Interviewer: Which residue stands out at this site?

Designer: An isoleucine on a target helix, touched by several side chains of the starting nanobody. The target is a Staphylococcus helix-turn-helix (HTH) domain protein that binds the mecA promoter region. All structures and binding effects here are computed, not measured.

Interviewer: The target sequence is MDRQSFTDLIQTKFKMVRIEAGYTQDTMAQTIGLSKKTLVQIEKERVLPNWTTCISICALFRDSEVLNSTFGCDPLEIVSNNFKKSLCISKPCTNK

The starting nanobody is EVQLVESGGGLVQPGGSLRLSCAASGSISSIINMAWYRQAPGKGRELVAGILYNGEEVYADSVKGRFTISRDNAKNTLYLQMNSLRPEDTAVYYCAFFENGYGIFRPRVYWGQGTLVTVSS

Structure prediction before any mutation:
């Protein structure tokens, strides 16, 4: 999965992950280190989450049913494979 | 201990409607959100709709405008009104209640046993 597709999926699933985890916009923003304004813009699909936000979502909500179903694998495997790919070490997560 | 029982599934024609119910027993004062998931044969389980304790709702794109999640706080019951049903909505529907897990670590999740919805001519 390339970085653009990964970022697009995180944006699309962002609110679902938040509601699933039981956070308000305020508490989610505090938890992942975003302003509430940026979080709202991501959930309205007006702004793409940056890379560090995407990593934070995968790390902090690793056990999310939404993320696991979306990726078909451990969310941290997606992050690892993007890191390895950035270092020219390419074995992407098996996606189904 | 919380136990969840779904009901309201069945066979319905395309364009029809069903209302799913999920009744919870036990203490739910620590439940922070409630959700409906579905799993079609050969596919992963997906979130259909969720509702947070503050009333915020979320829906999968595939069901927006057709499904409505709601709850009855006095009865500890979660509902899913499903309108304009399509063959691709055919799945086992599960309710889930999420207990406060203190911060970002795994909340305790209670799953129902599922109710089958079949949309077919």
């Amino acid at each position: 999965m390339d970085r653009q597709s990964f970022t697009d999926l995180i944006q699309t699933k962002f609110k679902m992950v938040r509601i699933e985890a039981g956070y308000t916009q305020d508490t989610m923003a505090q938890t992942i280190g975003l302003s509430k304004k940026t979080l709202v813009q991501i959930e309205k699909e007006r702004v793409l989450p940056n890379w560090t936000t995407c990593i934070s979502i995968c790390a902090l909500f690793r056990d999310s049913e939404v993320l696991n179903s979306t990726f078909g694998c451990d969310p941290l495997e997606i992050v690892s494979n993007n890191f390895k790919k950035s270092l020219c070490i390419s074995k992407p997560c098996t996606n189904k | 201990e919380v136990q969840l029982v779904e009901s309201g599934g069945g066979l319905v024609q395309p364009g029809g409607s069903l209302r799913l119910s999920c009744a919870a027993s036990g203490s739910i004062s620590s439940i922070i959100n409630m959700a409906w998931y579905r799993q079609a044969p050969g596919k992963g389980r997906e979130l259909v709709a969720g509702i947070l304790y503050n009333g915020e709702e979320v829906y999968a794109d595939s069901v927006k405008g057709r499904f409505t999640i709601s709850r009855d706080n006095a009865k500890n019951t979660l509902y899913l009104q499903m309108n304009s049903l399509r063959p691709e909505d055919t799945a086992v529907y599960y309710c889930a209640f999420f207990e406060n897990g203190y911060g970002i670590f795994r909340p305790r999740v209670y799953w129902g046993q599922g109710t089958l919805v079949t949309v077919s001519s």

Numbering runs sequentially along each chain. What does round one's E57K+V58F do?

Designer: In CDR2, E57's backbone hydrogen-bonds to target K15, while V58 sits against target K15, M16 and that isoleucine, I19. The variant ranks far lower than the start, with no reliable pose. Phenylalanine may crowd the helix, or lysine may repel K15.

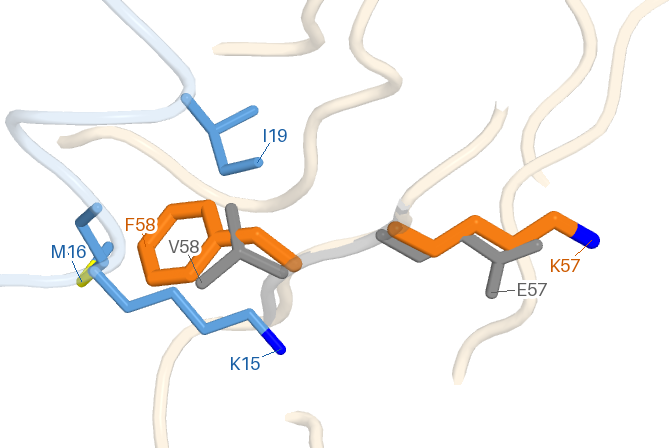
V58F+E57K overlaid on the earlier pose near K15, M16 and I19, with old side chains gray, new ones orange and target residues blue. Here and below, any dashes link polar atoms that lie close in one sampled model; the discussion ignores those that don't recur across predictions.

Interviewer: And N54G+E56D?

Designer: N54 grazes target T24; E56 forms a salt bridge with target R18 and touches I19. The pair is expected to reduce affinity sharply, and no dependable pose emerges. Aspartate may be too short for the bridge, though glycine could also loosen the loop.

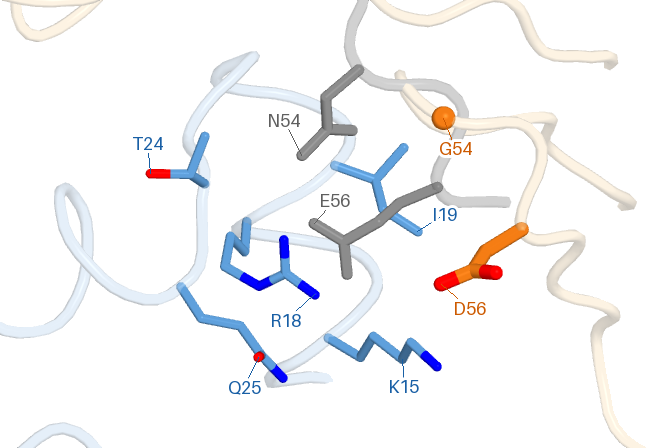
E56D+N54G near target R18, I19 and T24.

Interviewer: What about L52N?

Designer: L52 lies against target I19, G22 and T24. This replacement ranks far lower and leaves the docking uncertain. A polar amide probably substitutes poorly for leucine's hydrophobic packing.

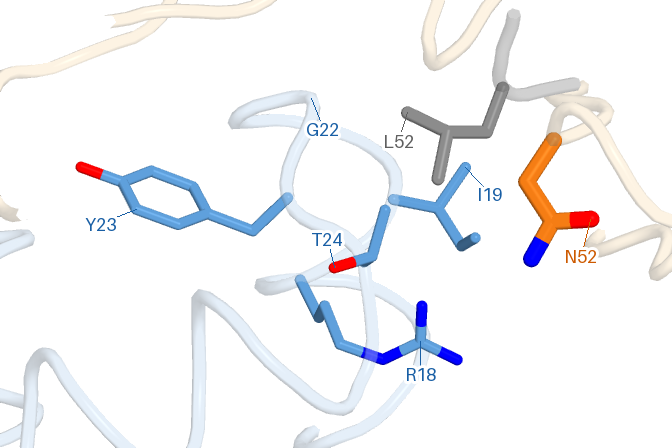
L52N near target I19, G22 and T24.

Interviewer: Next door, Y53L?

Designer: Y53 rests on target T24. The variant is expected to be a much weaker binder, without a credible pose. Leucine may lack the ring's reach and flat surface.

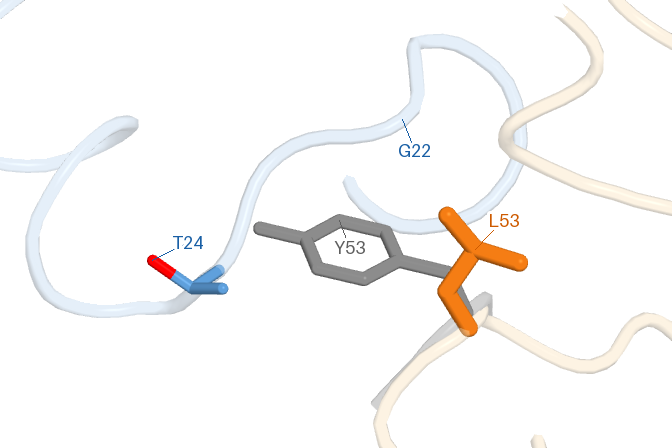
Y53L overlaid on the earlier pose near target G22 and T24.

Interviewer: How does E56K fare?

Designer: It replaces the acid paired with target R18, and ranks far lower. No pose is trustworthy, but putting a positive charge beside arginine plausibly turns attraction into repulsion.

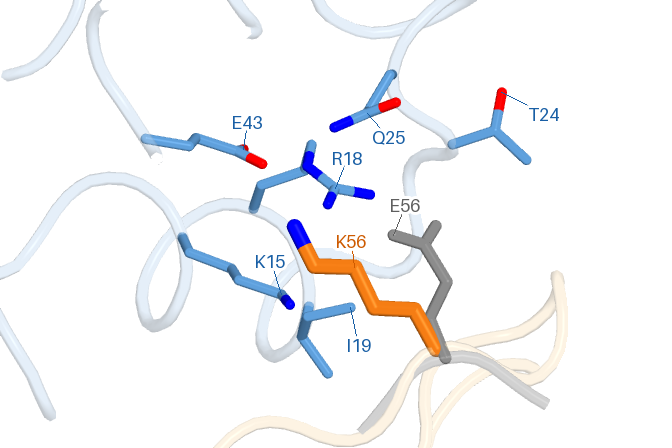
E56K overlaid on the earlier pose near target K15, R18 and I19.

Interviewer: Round six brings I32L+G103R.

Designer: I32, in CDR1, contacts target G22; G103, in CDR3, skims target Y23. Together the replacements are expected to enhance affinity, making this the incumbent, the design that edits now build on. L32 only brushes target A21 and G22, and R103 has no lasting contact. L52 gains target Y23, but L52 and E56 lose packing on I19, as F98 does on target E20. These contacts don't explain the gain.

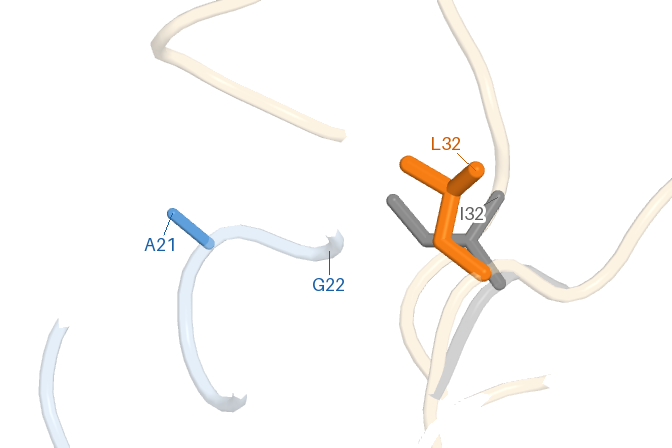
I32L near target A21 and G22.

Interviewer: Then L52V+E56Y?

Designer: L52 now covers target G22, Y23 and T24, and E56 still pairs with R18. The variant ranks far below the incumbent and has no convincing pose. Shorter reach at 52, lost charge at 56, or both could be responsible.

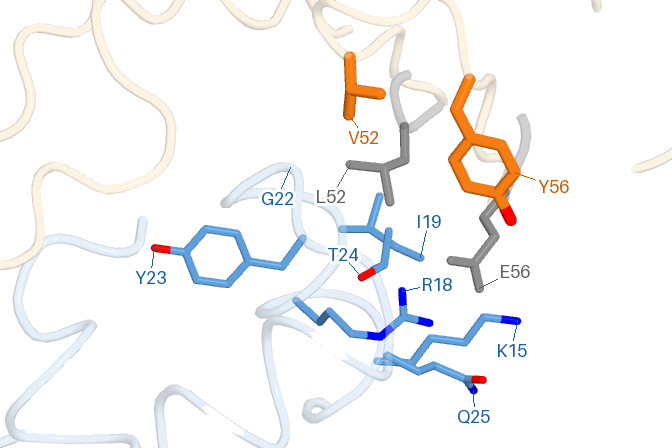
L52V+E56Y near target R18, G22, Y23 and T24.

Interviewer: What happens with F98R?

Designer: F98, in CDR3, hardly reaches target E20. The variant is expected to be a stronger binder and becomes the incumbent. R98 hydrogen-bonds to E20's backbone and lies against target A21, although binder F105 loses target T31. Arginine probably suits a free carbonyl near the helix end, to which phenylalanine cannot donate a hydrogen bond.

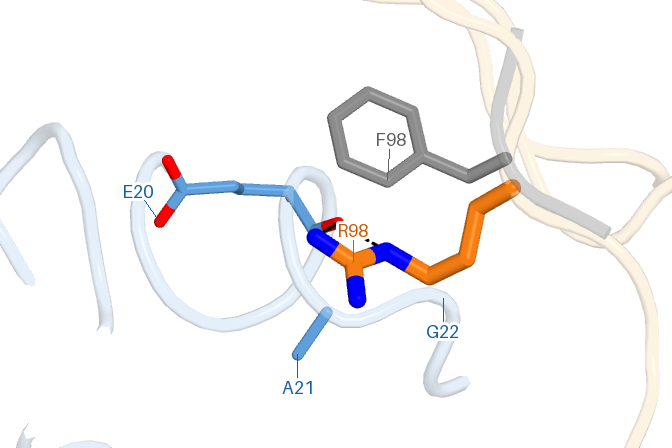
F98R near target E20, A21 and G22.

Interviewer: And N33S+P107S?

Designer: N33 hydrogen-bonds to the backbone of target I19 and E20; P107 has no persistent target contact. This pair ranks higher and is carried forward. S33 keeps both bonds, and S107 also stays clear. A more compact donor or a more flexible CDR3 might help, but the contacts show no cause.

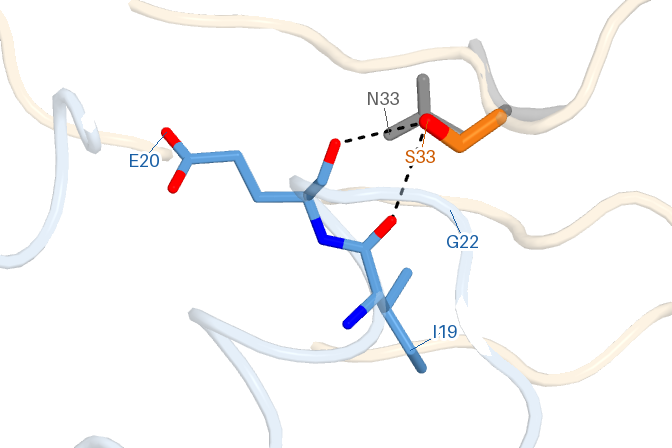
N33S near target I19, E20 and G22.

Interviewer: Round ten is G50L+E57F.

Designer: G50 grazes target I19, and E57 now only skims K15 and I19. A large drop in affinity is expected. L50 brushes target M16, E65 and V66 instead, and F57 makes no stable contact. Binder Y37 loses packing on E20, and V58 on K15, suggesting that added bulk shifts the nanobody.

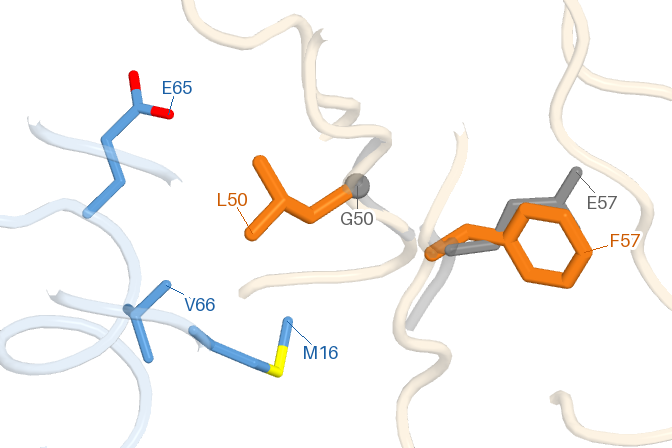
G50L+E57F near target M16, E65 and V66, with the old binder overlaid on the new pose.

Interviewer: What of G50I alone?

Designer: It replaces that same glycine beside target I19. The variant ranks far lower, with no reliable placement. There seems to be no room for a branched side chain.

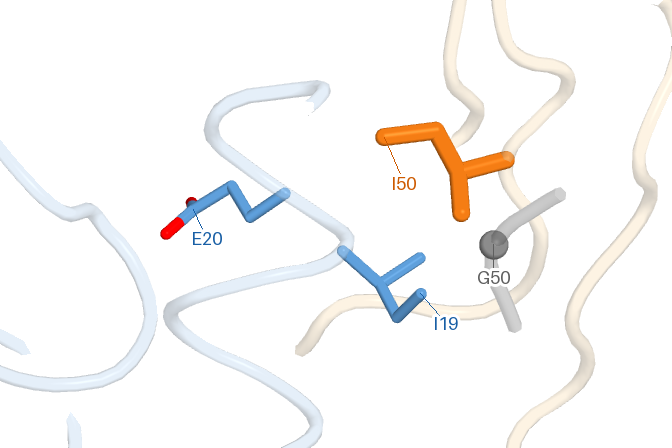
G50I near target I19 and E20.

Interviewer: And S33F?

Designer: S33 bonds to the backbone of target I19 and E20. This variant is expected to be a weaker binder. F33 leans on both residues but loses the hydrogen bonds, which its packing apparently cannot make up for.

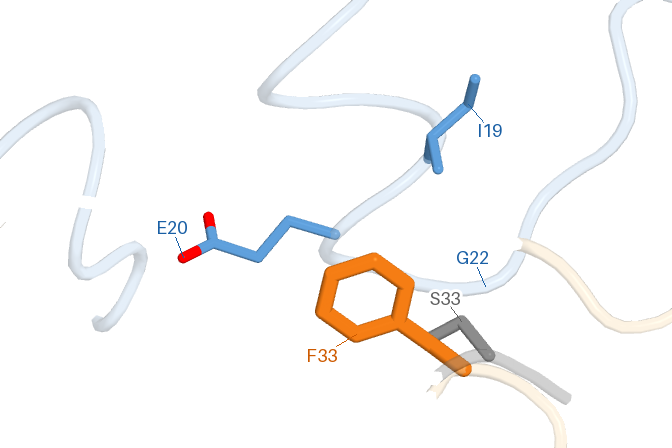
S33F near target I19, E20 and G22.

Interviewer: How about G50K+E57D?

Designer: Both original residues lightly touch target I19, and E57 also K15. The pair ranks far lower, its pose unresolved. Crowding by lysine would fit the G50I result, though aspartate's share is unknown.

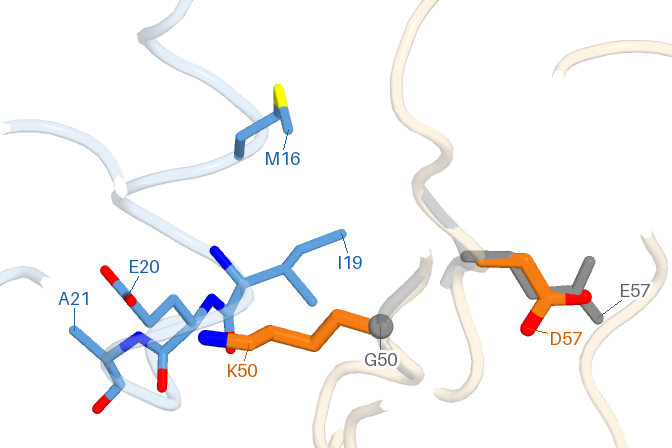
G50K+E57D overlaid on the earlier pose near target M16, I19 and E20.

Interviewer: And G50A+I51D?

Designer: G50 and I51 each graze target I19. The replacements are expected to reduce affinity greatly and yield no firm pose. Even a methyl may be too much at 50, but aspartate could instead disturb the nanobody's core, where this isoleucine usually points.

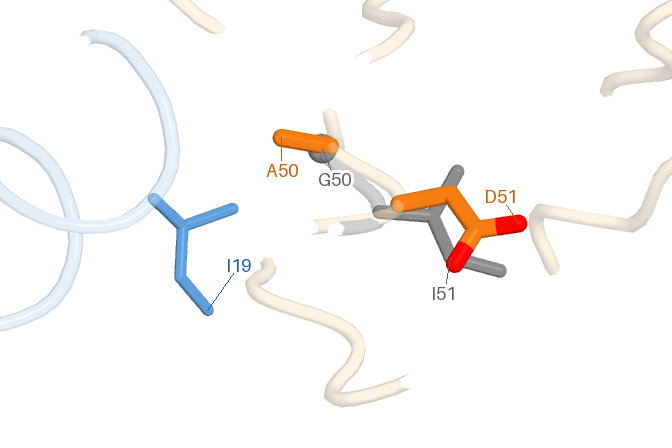
G50A+I51D overlaid on the earlier pose near target I19.

Interviewer: What does E57V+F105Y do?

Designer: E57 skims target K15 and I19, while F105 rests on target L60. The variant ranks about level, so the incumbent stays. V57 keeps the light contacts, and Y105 has no consistent partner. Neither the acid nor that ring contact appears essential, unless the effects cancel.

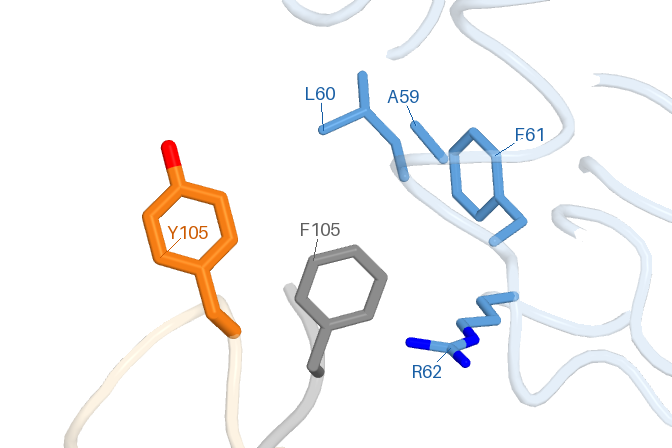
F105Y near target A59, L60 and F61.

Interviewer: Then S33T+N54F?

Designer: S33 has its two bonds to the target backbone, and N54 brushes target T24. This variant ranks lower. T33 keeps the I19 bond and touches target G22, but loses the E20 bond; F54 finds no regular contact. L52 and Y53 both leave T24. E56 gains I19 packing and a salt bridge to target K15, yet nears the like-charged target E43. Either replacement could drive this apparently unfavorable shift.

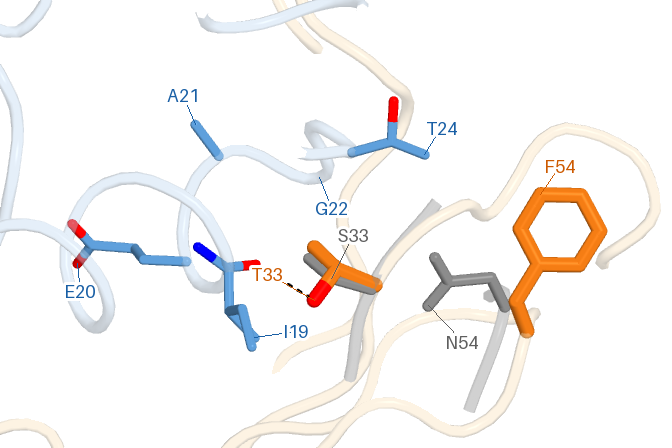
S33T+N54F near target I19, E20, G22 and T24.

Interviewer: And S33K+L52F?

Designer: S33 bonds to target I19 and E20, while L52 spans I19, G22, Y23 and T24. The variant is expected to be a far weaker binder, with no dependable pose. Both new side chains are larger, and either may overfill its space.

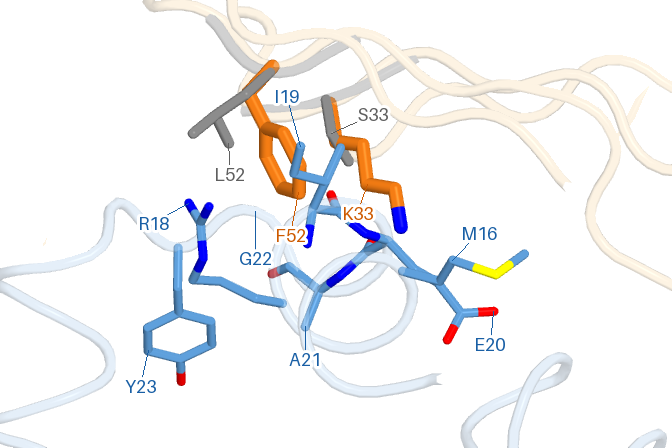
L52F+S33K overlaid on the earlier pose near target I19, E20, G22 and Y23.

Interviewer: Which design comes out best overall?

Designer: The round-nine incumbent, carrying I32L+N33S+F98R+G103R+P107S. It ranks far above the start, and its interface is predicted with confidence. Its sequence is EVQLVESGGGLVQPGGSLRLSCAASGSISSILSMAWYRQAPGKGRELVAGILYNGEEVYADSVKGRFTISRDNAKNTLYLQMNSLRPEDTAVYYCAFRENGYRIFRSRVYWGQGTLVTVSS

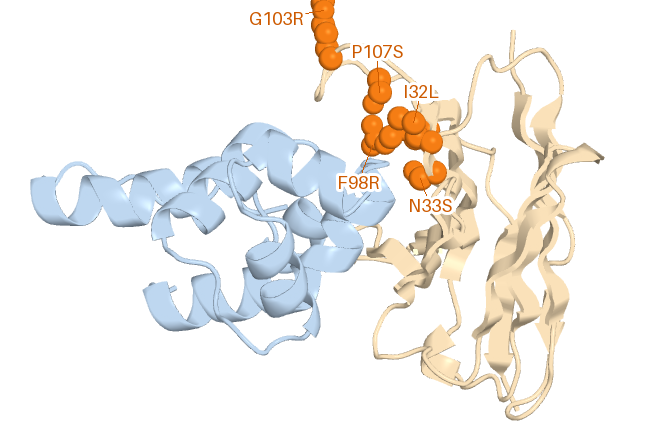
The final complex, target pale blue and binder pale orange, with side chains that differ from the start as orange spheres.

Interviewer: So what does this target want from a binder?

Designer: The predictions favor hydrogen-bond donors facing the backbone of target I19 and E20: a small one such as serine at binder position 33, and arginine at 98, the only gain traced to a single replacement. In CDR2, they favor leucine at 52 over I19 and the adjoining loop, tyrosine at 53 on T24, glutamate at 56 opposite R18, and probably compact valine at 58 against the helix.

The framework also carries the modelled interface, though no round varies these contacts. Binder Y37 hydrogen-bonds to target E20, R45 forms a salt bridge with target E65, W111 packs there too, and L47 covers target M16 and V66. In CDR3, hydrophobic I104 and F105 meet target L60.

The predictions argue against replacing glycine at 50, adding bulk at 33, putting asparagine at 52 or leucine at 53, and placing a positive charge at 56.